# Side-chain replacements in a minibinder against an HxlR-type helix-turn-helix protein

A surface that mixes charged and nonpolar groups poses a double problem: a binder must cover the nonpolar patches while compensating polar groups for the water they lose. The site studied here, on an HTH hxlR-type domain-containing protein from Actinomycetes, set arginine and lysine beside proline, valine and aromatic rings.

Target sequence: MSERLSTHECVTDLLPVHLSGKWDDQIVMSLLDGPRRFGELLTALQPVTPKVLAASLRAMQRDGFVTRTAYDEVPARVEYELTELGRSLLDLLKARCAWTKEHLADLRAARAASDQLALESA

Starting sequence of the 72-residue binder: PPNTRRDLLRQLIRIRQELIEKGDTEKLEEFRQILKEFGIDESELDEEGEDDEEEIQELEEAIDYIWDRLLQ

Modelled complex:
């Protein structure tokens, strides 16, 4: 009884999950095939800045989606890897992609209208 | 044991010195630009400070990126 959650309770009461970060989806996709160095992620995700990428990865690490390995080496070497929980995010990404494709025309129209209003107000 | 702030800053100083010794002015300029992108003040590389976990992680990431991009 108390373990079932309504959609409202799920949306309002669960811990924040950083799936809606601008770069979270792309980080997941970049890590699907194995661990990646920070620099490899930074290059793959341009124009992301190092500060933004580091913050996104730290949030994902806090939520248990990635592990960070800092090797005991000189020079320092750092890798990130999806956890099993992080890999499960792919199902959510696929569902969001399907929803986006279904509504793509409406989404593009809304953005175009918004961009035109901003231009006229400048 | 985990890297200290002091050890990581020394690694950055060593990389800079290697680029200077090679006379590679383009890579030295890029090194400095990368430090700026990570928010690392080059004038403070020799300064002592207490270890801070977030700063140490950022230094490790900067060194990893610099090495991969400029030296490998």
């Amino acid at each position: 009884m108390s373990e079932r959650l309504s959609t409202h309770e799920c949306v309002t009461d669960l811990l924040p999950v950083h799936l809606s970060g601008k770069w979270d989806d792309q980080i997941v996709m970049s890590l699907l095939d194995g661990p990646r160095r920070f620099g490899e992620l930074l290059t793959a995700l341009q124009p992301v800045t190092p500060k933004v990428l580091a913050a996104s990865l730290r949030a994902m690490q806090r939520d248990g989606f990635v592990t960070r390995t800092a090797y005991d080496e000189v020079p320092a070497r750092v890798e990130y890897e999806l956890t099993e929980l992080g890999r499960s995010l792919l199902d959510l990404l696929k569902a969001r992609c399907a929803w986006t494709k279904e509504h793509l025309a409406d989404l593009r129209a809304a953005r175009a209208a918004s961009d035109q209003l901003a231009l006229e107000s400048a | 044991p985990p890297n200290t702030r002091r050890d990581l800053l020394r690694q950055l100083i060593r990389i800079r010195q290697e680029l200077i010794e090679k006379g590679d002015t383009e890579k030295l300029e890029e090194f400095r630009q990368i430090l700026k992108e990570f928010g690392i003040d080059e004038s403070e590389l020799d300064e002592e400070g207490e270890d801070d976990e977030e700063e140490i992680q950022e230094l490790e990431e900067a060194i990893d990126y610099i090495w991969d991009r400029l030296l490998q």

All structures and binding outcomes were computed, and none was tested experimentally. Each variant was made from, and compared with, the best design at that point, termed the parent sequence.

## Glu37 to Pro and Phe38 to Val

In the binder's second helix, Glu37 and Phe38 both lay against target Pro50, and the latter also met the target's own Phe38. Our model estimated that replacing them with Pro and Val diminished binding. Pro37 only grazed target Lys51, and Val38 made no lasting contact. Lost packing or helix distortion by proline could have been responsible.

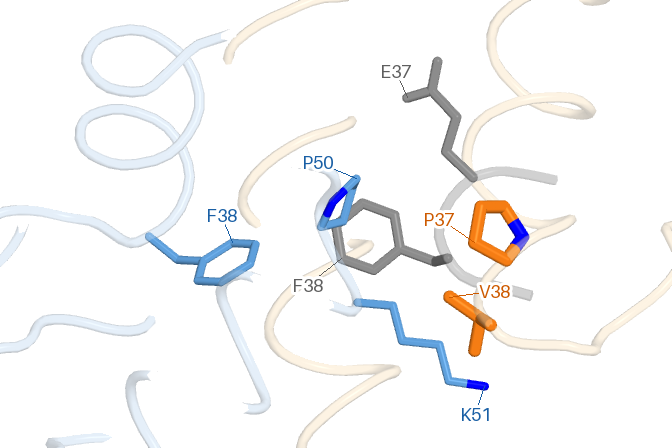
Glu37 to Pro and Phe38 to Val near target Phe38, Pro50 and Lys51, with old side chains gray, new ones orange and target residues blue. Throughout, dashed lines are the polar contacts of just the one model drawn; the discussion ignores those that don't recur across predictions.

## Gln57 to Tyr

Gln57, in the third helix, rested on target Arg68 and hydrogen-bonded to it through the binder's backbone. By the model's reckoning, the Tyr variant bound about as well as the parent sequence. Both contacts survived, consistent with a backbone bond needing no particular side chain.

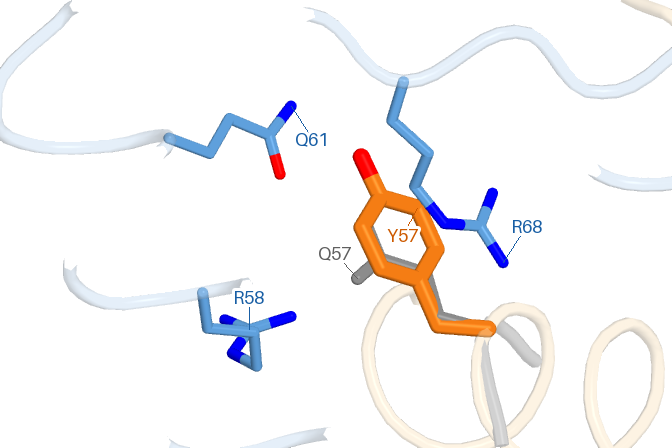
Gln57 to Tyr beside target Arg58, Gln61 and Arg68.

## Glu61 to Thr and Asp64 to Ser

Glu61 and Asp64, third-helix partners in salt bridges with target Arg68 and Arg37 respectively, became Thr and Ser. The predicted grip stayed much as it was. Both bridges disappeared, but Thr61 hydrogen-bonded to target Arg68 and Tyr80, and Ser64 to the backbone of target Val78, which may have compensated.

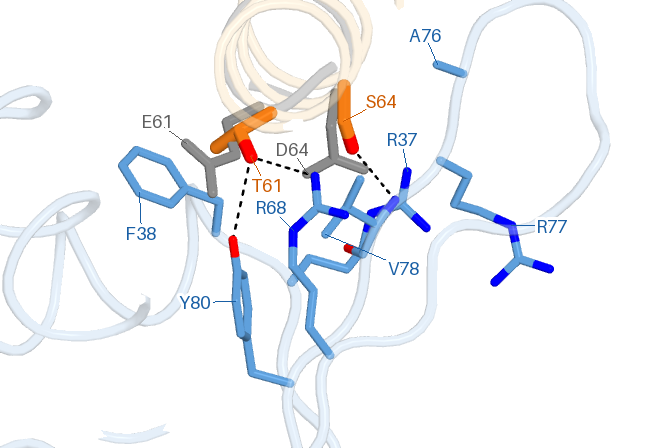
Glu61 to Thr and Asp64 to Ser among target Arg37, Arg68, Val78 and Tyr80.

## Phe38 to Leu

Binder Phe38, which touched target Phe38 and Pro50, became Leu. In this variant, the modelled interaction was preserved. Leucine retained only the Pro50 contact, suggesting that the aromatic pairing was dispensable.

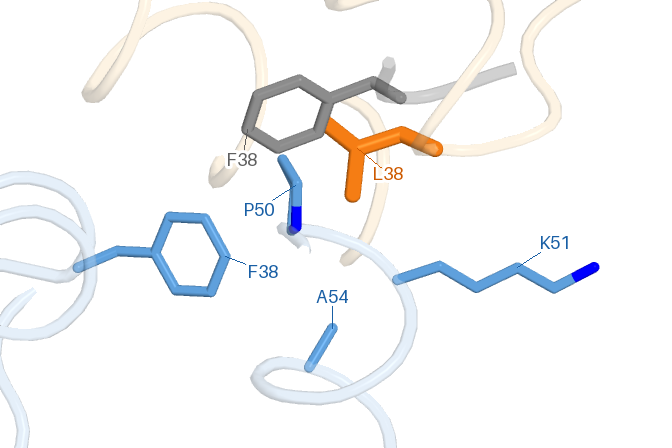
Phe38 to Leu facing target Phe38, Pro50, Lys51 and Ala54.

## Tyr65 to Glu and Trp67 to Leu

In the third helix, Tyr65 covered target Gly39 and Leu42, while Trp67 lay on target Pro75. Replacing them with Glu and Leu was estimated to diminish binding greatly. Leu67 still reached Pro75, but Glu65 touched only Leu42. Removing both large rings probably reduced nonpolar burial.

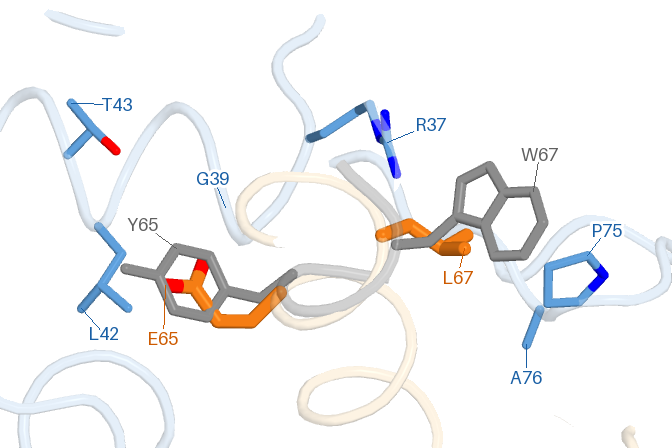
Tyr65 to Glu and Trp67 to Leu near target Gly39, Leu42 and Pro75.

## Ser43 to Asn

Ser43 occupied a binder loop without any persistent target contact. The Asn variant was predicted to bind about as well as the parent sequence. Asparagine likewise stayed clear of the interface.

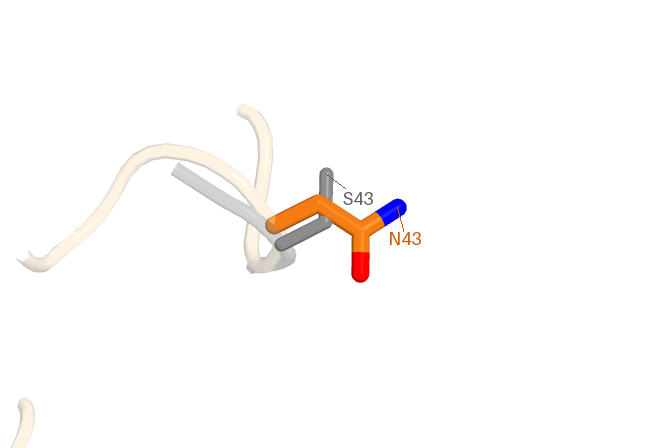
Ser43 to Asn, with no target residue near enough to be drawn.

## Phe38 to Leu and Trp67 to Tyr

Binder Phe38, against target Phe38 and Pro50, became Leu, and Trp67, against target Pro75, became Tyr. The computed grip was essentially unchanged. Both prolines remained in contact, and the Leu38 backbone hydrogen-bonded to target Lys51. Somewhat smaller side chains apparently sufficed.

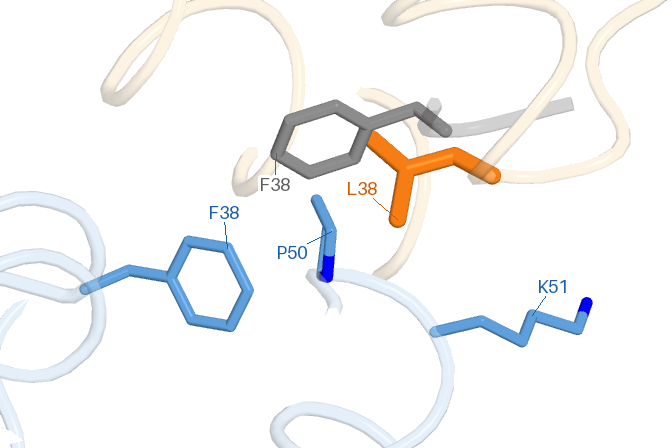
Phe38 to Leu beside target Phe38, Pro50 and Lys51.

## Tyr65 to Glu

Tyr65, which covered target Gly39 and Leu42, was next replaced by Glu alone. The predicted interaction was weakened. Glutamate merely brushed both residues, and a carboxylate probably suited this uncharged patch less than a flat ring did. This replacement could thus explain part of the larger loss seen alongside Trp67 to Leu.

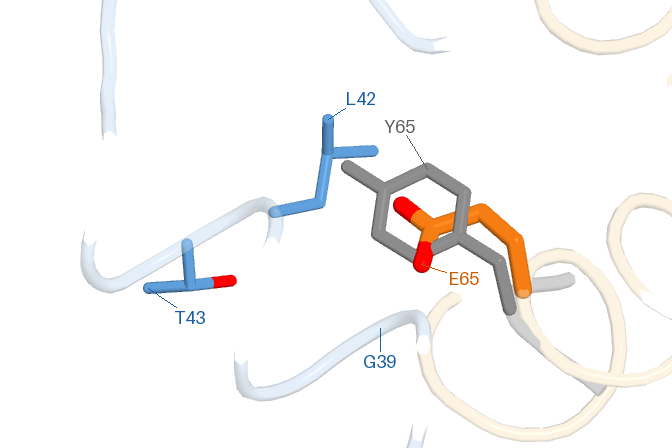
Tyr65 to Glu near target Gly39, Leu42 and Thr43.

## Asn3 to His

Asn3, in the binder's N-terminal loop, scarcely reached target Tyr71. Our model estimated that replacing it with His boosted binding. His3 hydrogen-bonded to the backbone of target Glu73, and binder Pro2 settled onto target Ala70 and Tyr71. The imidazole probably tethered the terminus to this target loop. This variant became the parent sequence.

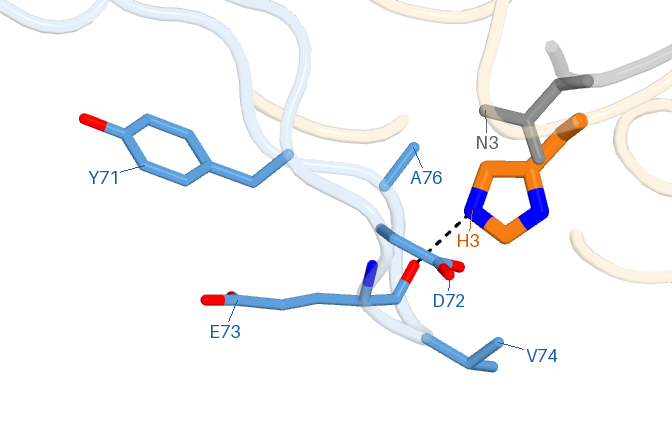
Asn3 to His beside target Tyr71, Asp72, Glu73 and Val74.

## Gln57 to Tyr in the His3 background

Gln57 still met target Arg68 through packing and a backbone hydrogen bond. By the model's reckoning, the Tyr variant roughly equalled the new parent sequence. The ring kept these contacts and also lay against target Arg58, apparently to little benefit.

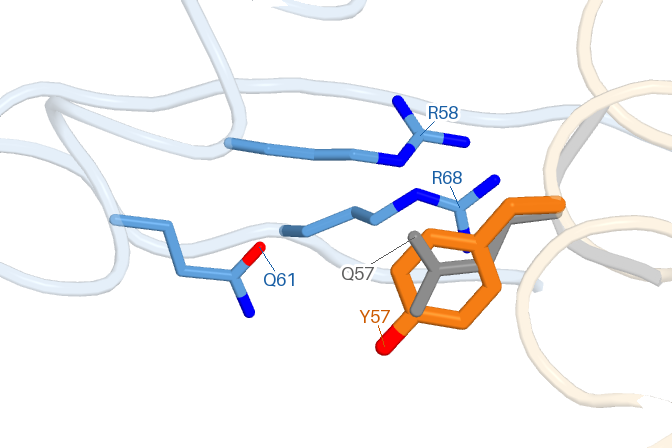
Gln57 to Tyr near target Arg58, Gln61 and Arg68.

## Glu60 to Arg

Glu60, a third-helix residue that formed a salt bridge with target Arg68 and touched target Val78, became Arg. The predicted grip was thereby greatly loosened. Although Arg60 reached target Ala70 and Ala76, it placed positive charge beside Arg68. Repulsion probably disturbed the wider interface, since binder Gln57 lost its backbone bond and Pro2 lost packing.

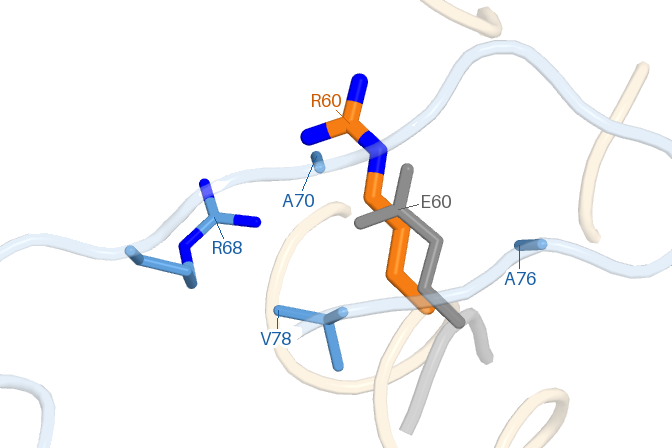
Glu60 to Arg among target Arg68, Ala70, Ala76 and Val78.

## Gly39 to Glu and Asp64 to Leu

Binder Gly39, in a loop, grazed target Lys51, while Asp64 paired with target Arg37 and bonded to the backbones of target Gly39 and Val78. With Glu and Leu in their places, the modelled interaction was much weakened. Glu39 leaned on Lys51, and Leu64 only on Val78. Serine had been tolerated at position 64 in an earlier pair, so lost hydrogen bonding may have mattered more than lost charge, though neither replacement was isolated.

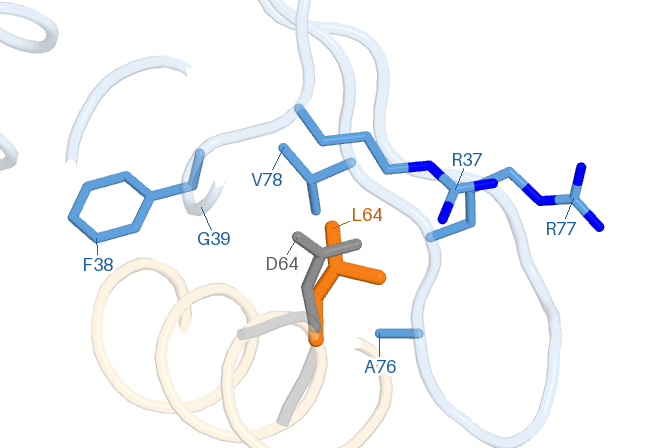
Asp64 to Leu near target Arg37, Gly39, Arg77 and Val78.

## Pro1 to Ser and Gln57 to Glu

The binder's terminal Pro1 had no stable partner, whereas Gln57 engaged target Arg68. Our model estimated that replacing them with Ser and Glu left binding about the same. Ser1 remained free, and Glu57 added a salt bridge to target Arg58, perhaps offset by the cost of desolvation.

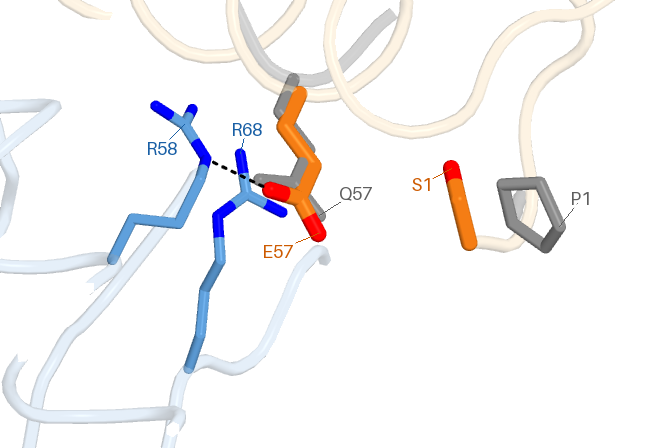
Pro1 to Ser and Gln57 to Glu, with target Arg58 and Arg68.

## His3 to Leu

His3 hydrogen-bonded to the backbone of target Glu73. By the model's reckoning, the Leu variant was a far weaker binder than the parent sequence. Leucine, whose side chain cannot form that bond, only skimmed the target loop, and binder Pro2 lost its contacts, supporting the idea of a histidine tether.

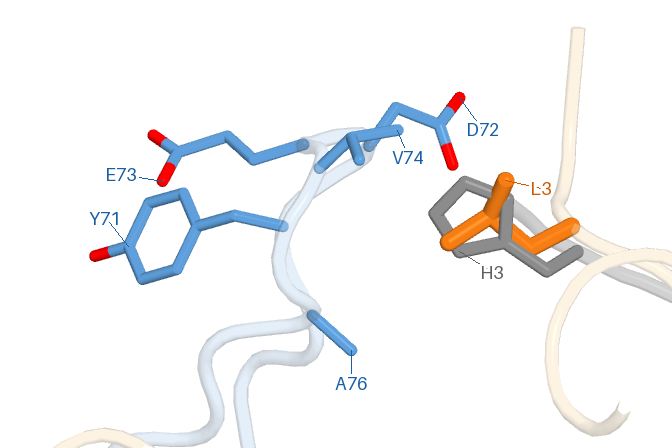
His3 to Leu beside target Tyr71, Asp72, Glu73 and Ala76.

## His3 to Met and Phe38 to Ile

His3, bonded to target Glu73, became Met, and binder Phe38, against target Phe38 and Pro50, became Ile. The computed grip slackened sharply. Ile38 retained Pro50, while Met3 touched Glu73 without a hydrogen bond and binder Pro2 again lost its packing. The lost tether was the likelier cause, although isoleucine was never tested alone.

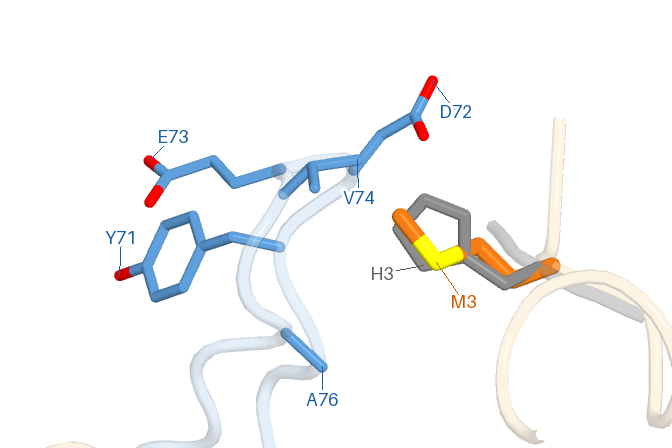
His3 to Met near target Tyr71, Asp72 and Glu73.

## Gln11 to Ala and Glu60 to Arg

Gln11, in the first helix, touched target Val74 and bonded to the backbone of target Ala76, while Glu60 paired with target Arg68. In the variant carrying Ala and Arg, the predicted interaction was severely weakened. The binder could not be placed reliably, so no contacts could be assigned. Charge reversal alone had been very damaging, leaving the contribution of Ala11 unknown.

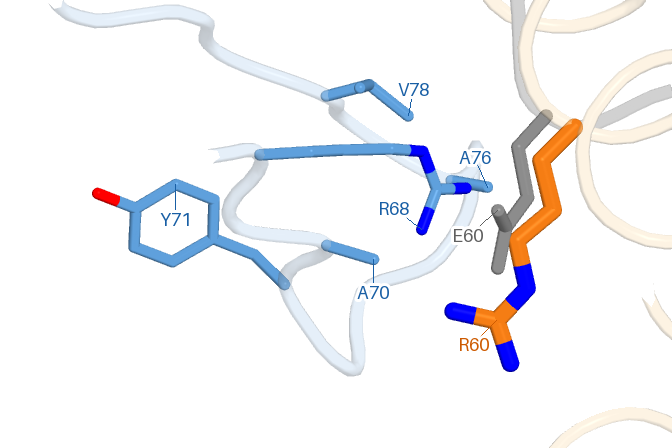
Glu60 to Arg with target Arg68, Ala70, Tyr71, Ala76 and Val78.

## Pro2 to His and Glu60 to Met

Pro2 lay across target Ala70, Tyr71 and Asp72, and Glu60 bridged to target Arg68. Replacing them with His and Met was estimated to diminish binding greatly. His2 only brushed Asp72, Met60 rested on target Ala70 and Ala76, and neither position 60 nor binder Glu61 kept its bridge to Arg68. Lost terminal packing and lost charge pairing were both plausible causes.

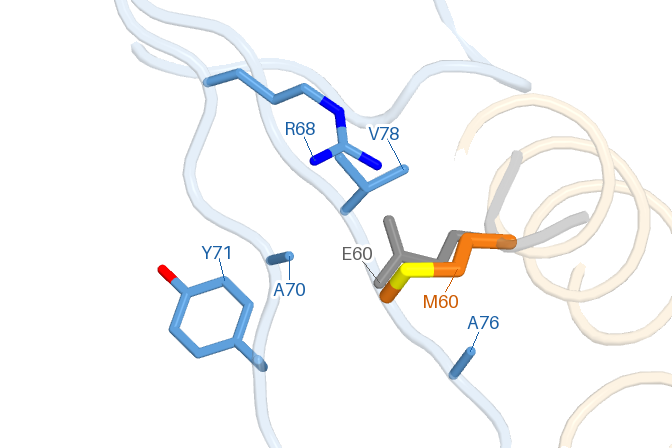
Glu60 to Met among target Arg68, Ala70 and Ala76.

## Phe38 to Leu and Glu61 to Thr

Binder Phe38 touched target Phe38 and Pro50, while Glu61 engaged target Phe38, Arg68 and Tyr80. By the model's reckoning, the variant carrying Leu and Thr was a stronger binder than the parent sequence, and both replacements were kept. Leu38 stayed on Pro50, and Thr61 retained the glutamate's partners, now holding Arg68 by a hydrogen bond. Binder Tyr65 gained packing on target Phe38, as did Asp64 on target Val78. Smaller side chains may have allowed closer seating, but Leu38 alone and Thr61 with Ser64 had been neutral, so neither could be credited separately.

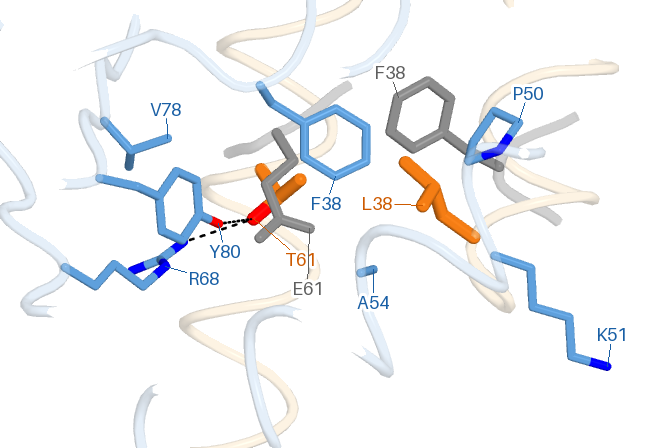
Phe38 to Leu and Glu61 to Thr near target Phe38, Pro50, Arg68 and Tyr80.

## The final design and the preferences of the site

The best design combined Asn3 to His, Phe38 to Leu and Glu61 to Thr. It had a confidently modelled interface and was predicted to bind far better than the starting design.

Final sequence: PPHTRRDLLRQLIRIRQELIEKGDTEKLEEFRQILKELGIDESELDEEGEDDEEEIQELETAIDYIWDRLLQ

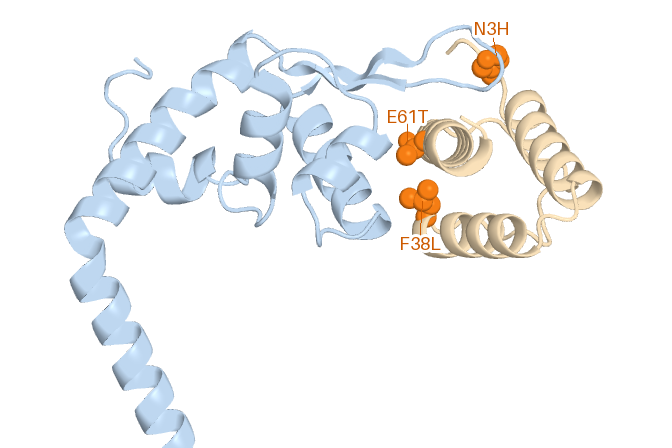
The final complex, with the target pale blue, the binder pale orange and side chains that differ from the start as orange spheres.

The predictions favored a third helix that offered polar partners to the target's arginines: Glu60 for Arg68, and Asp64 and Asp68 for Arg37, although Asp68 was never varied. Position 61 did best as the small hydrogen-bonding Thr, in company with Leu38 on target Pro50. Aromatic rings suited position 65, over target Gly39 and Leu42, and position 67, on target Pro75. At the binder's N-terminus, the predictions favored His3 bonded to the backbone of target Glu73, with Pro2 packed alongside.

Binder positions 1, 43 and 57 tolerated the replacements tried, and extra contacts with target Arg58 brought no evident gain. The predictions disfavored positive charge at position 60, a carboxylate at 65 and nonpolar side chains at 3. On the weaker evidence of paired replacements, they also argued against Leu at 64, Met at 60 and withdrawing the second helix's contacts from target Pro50.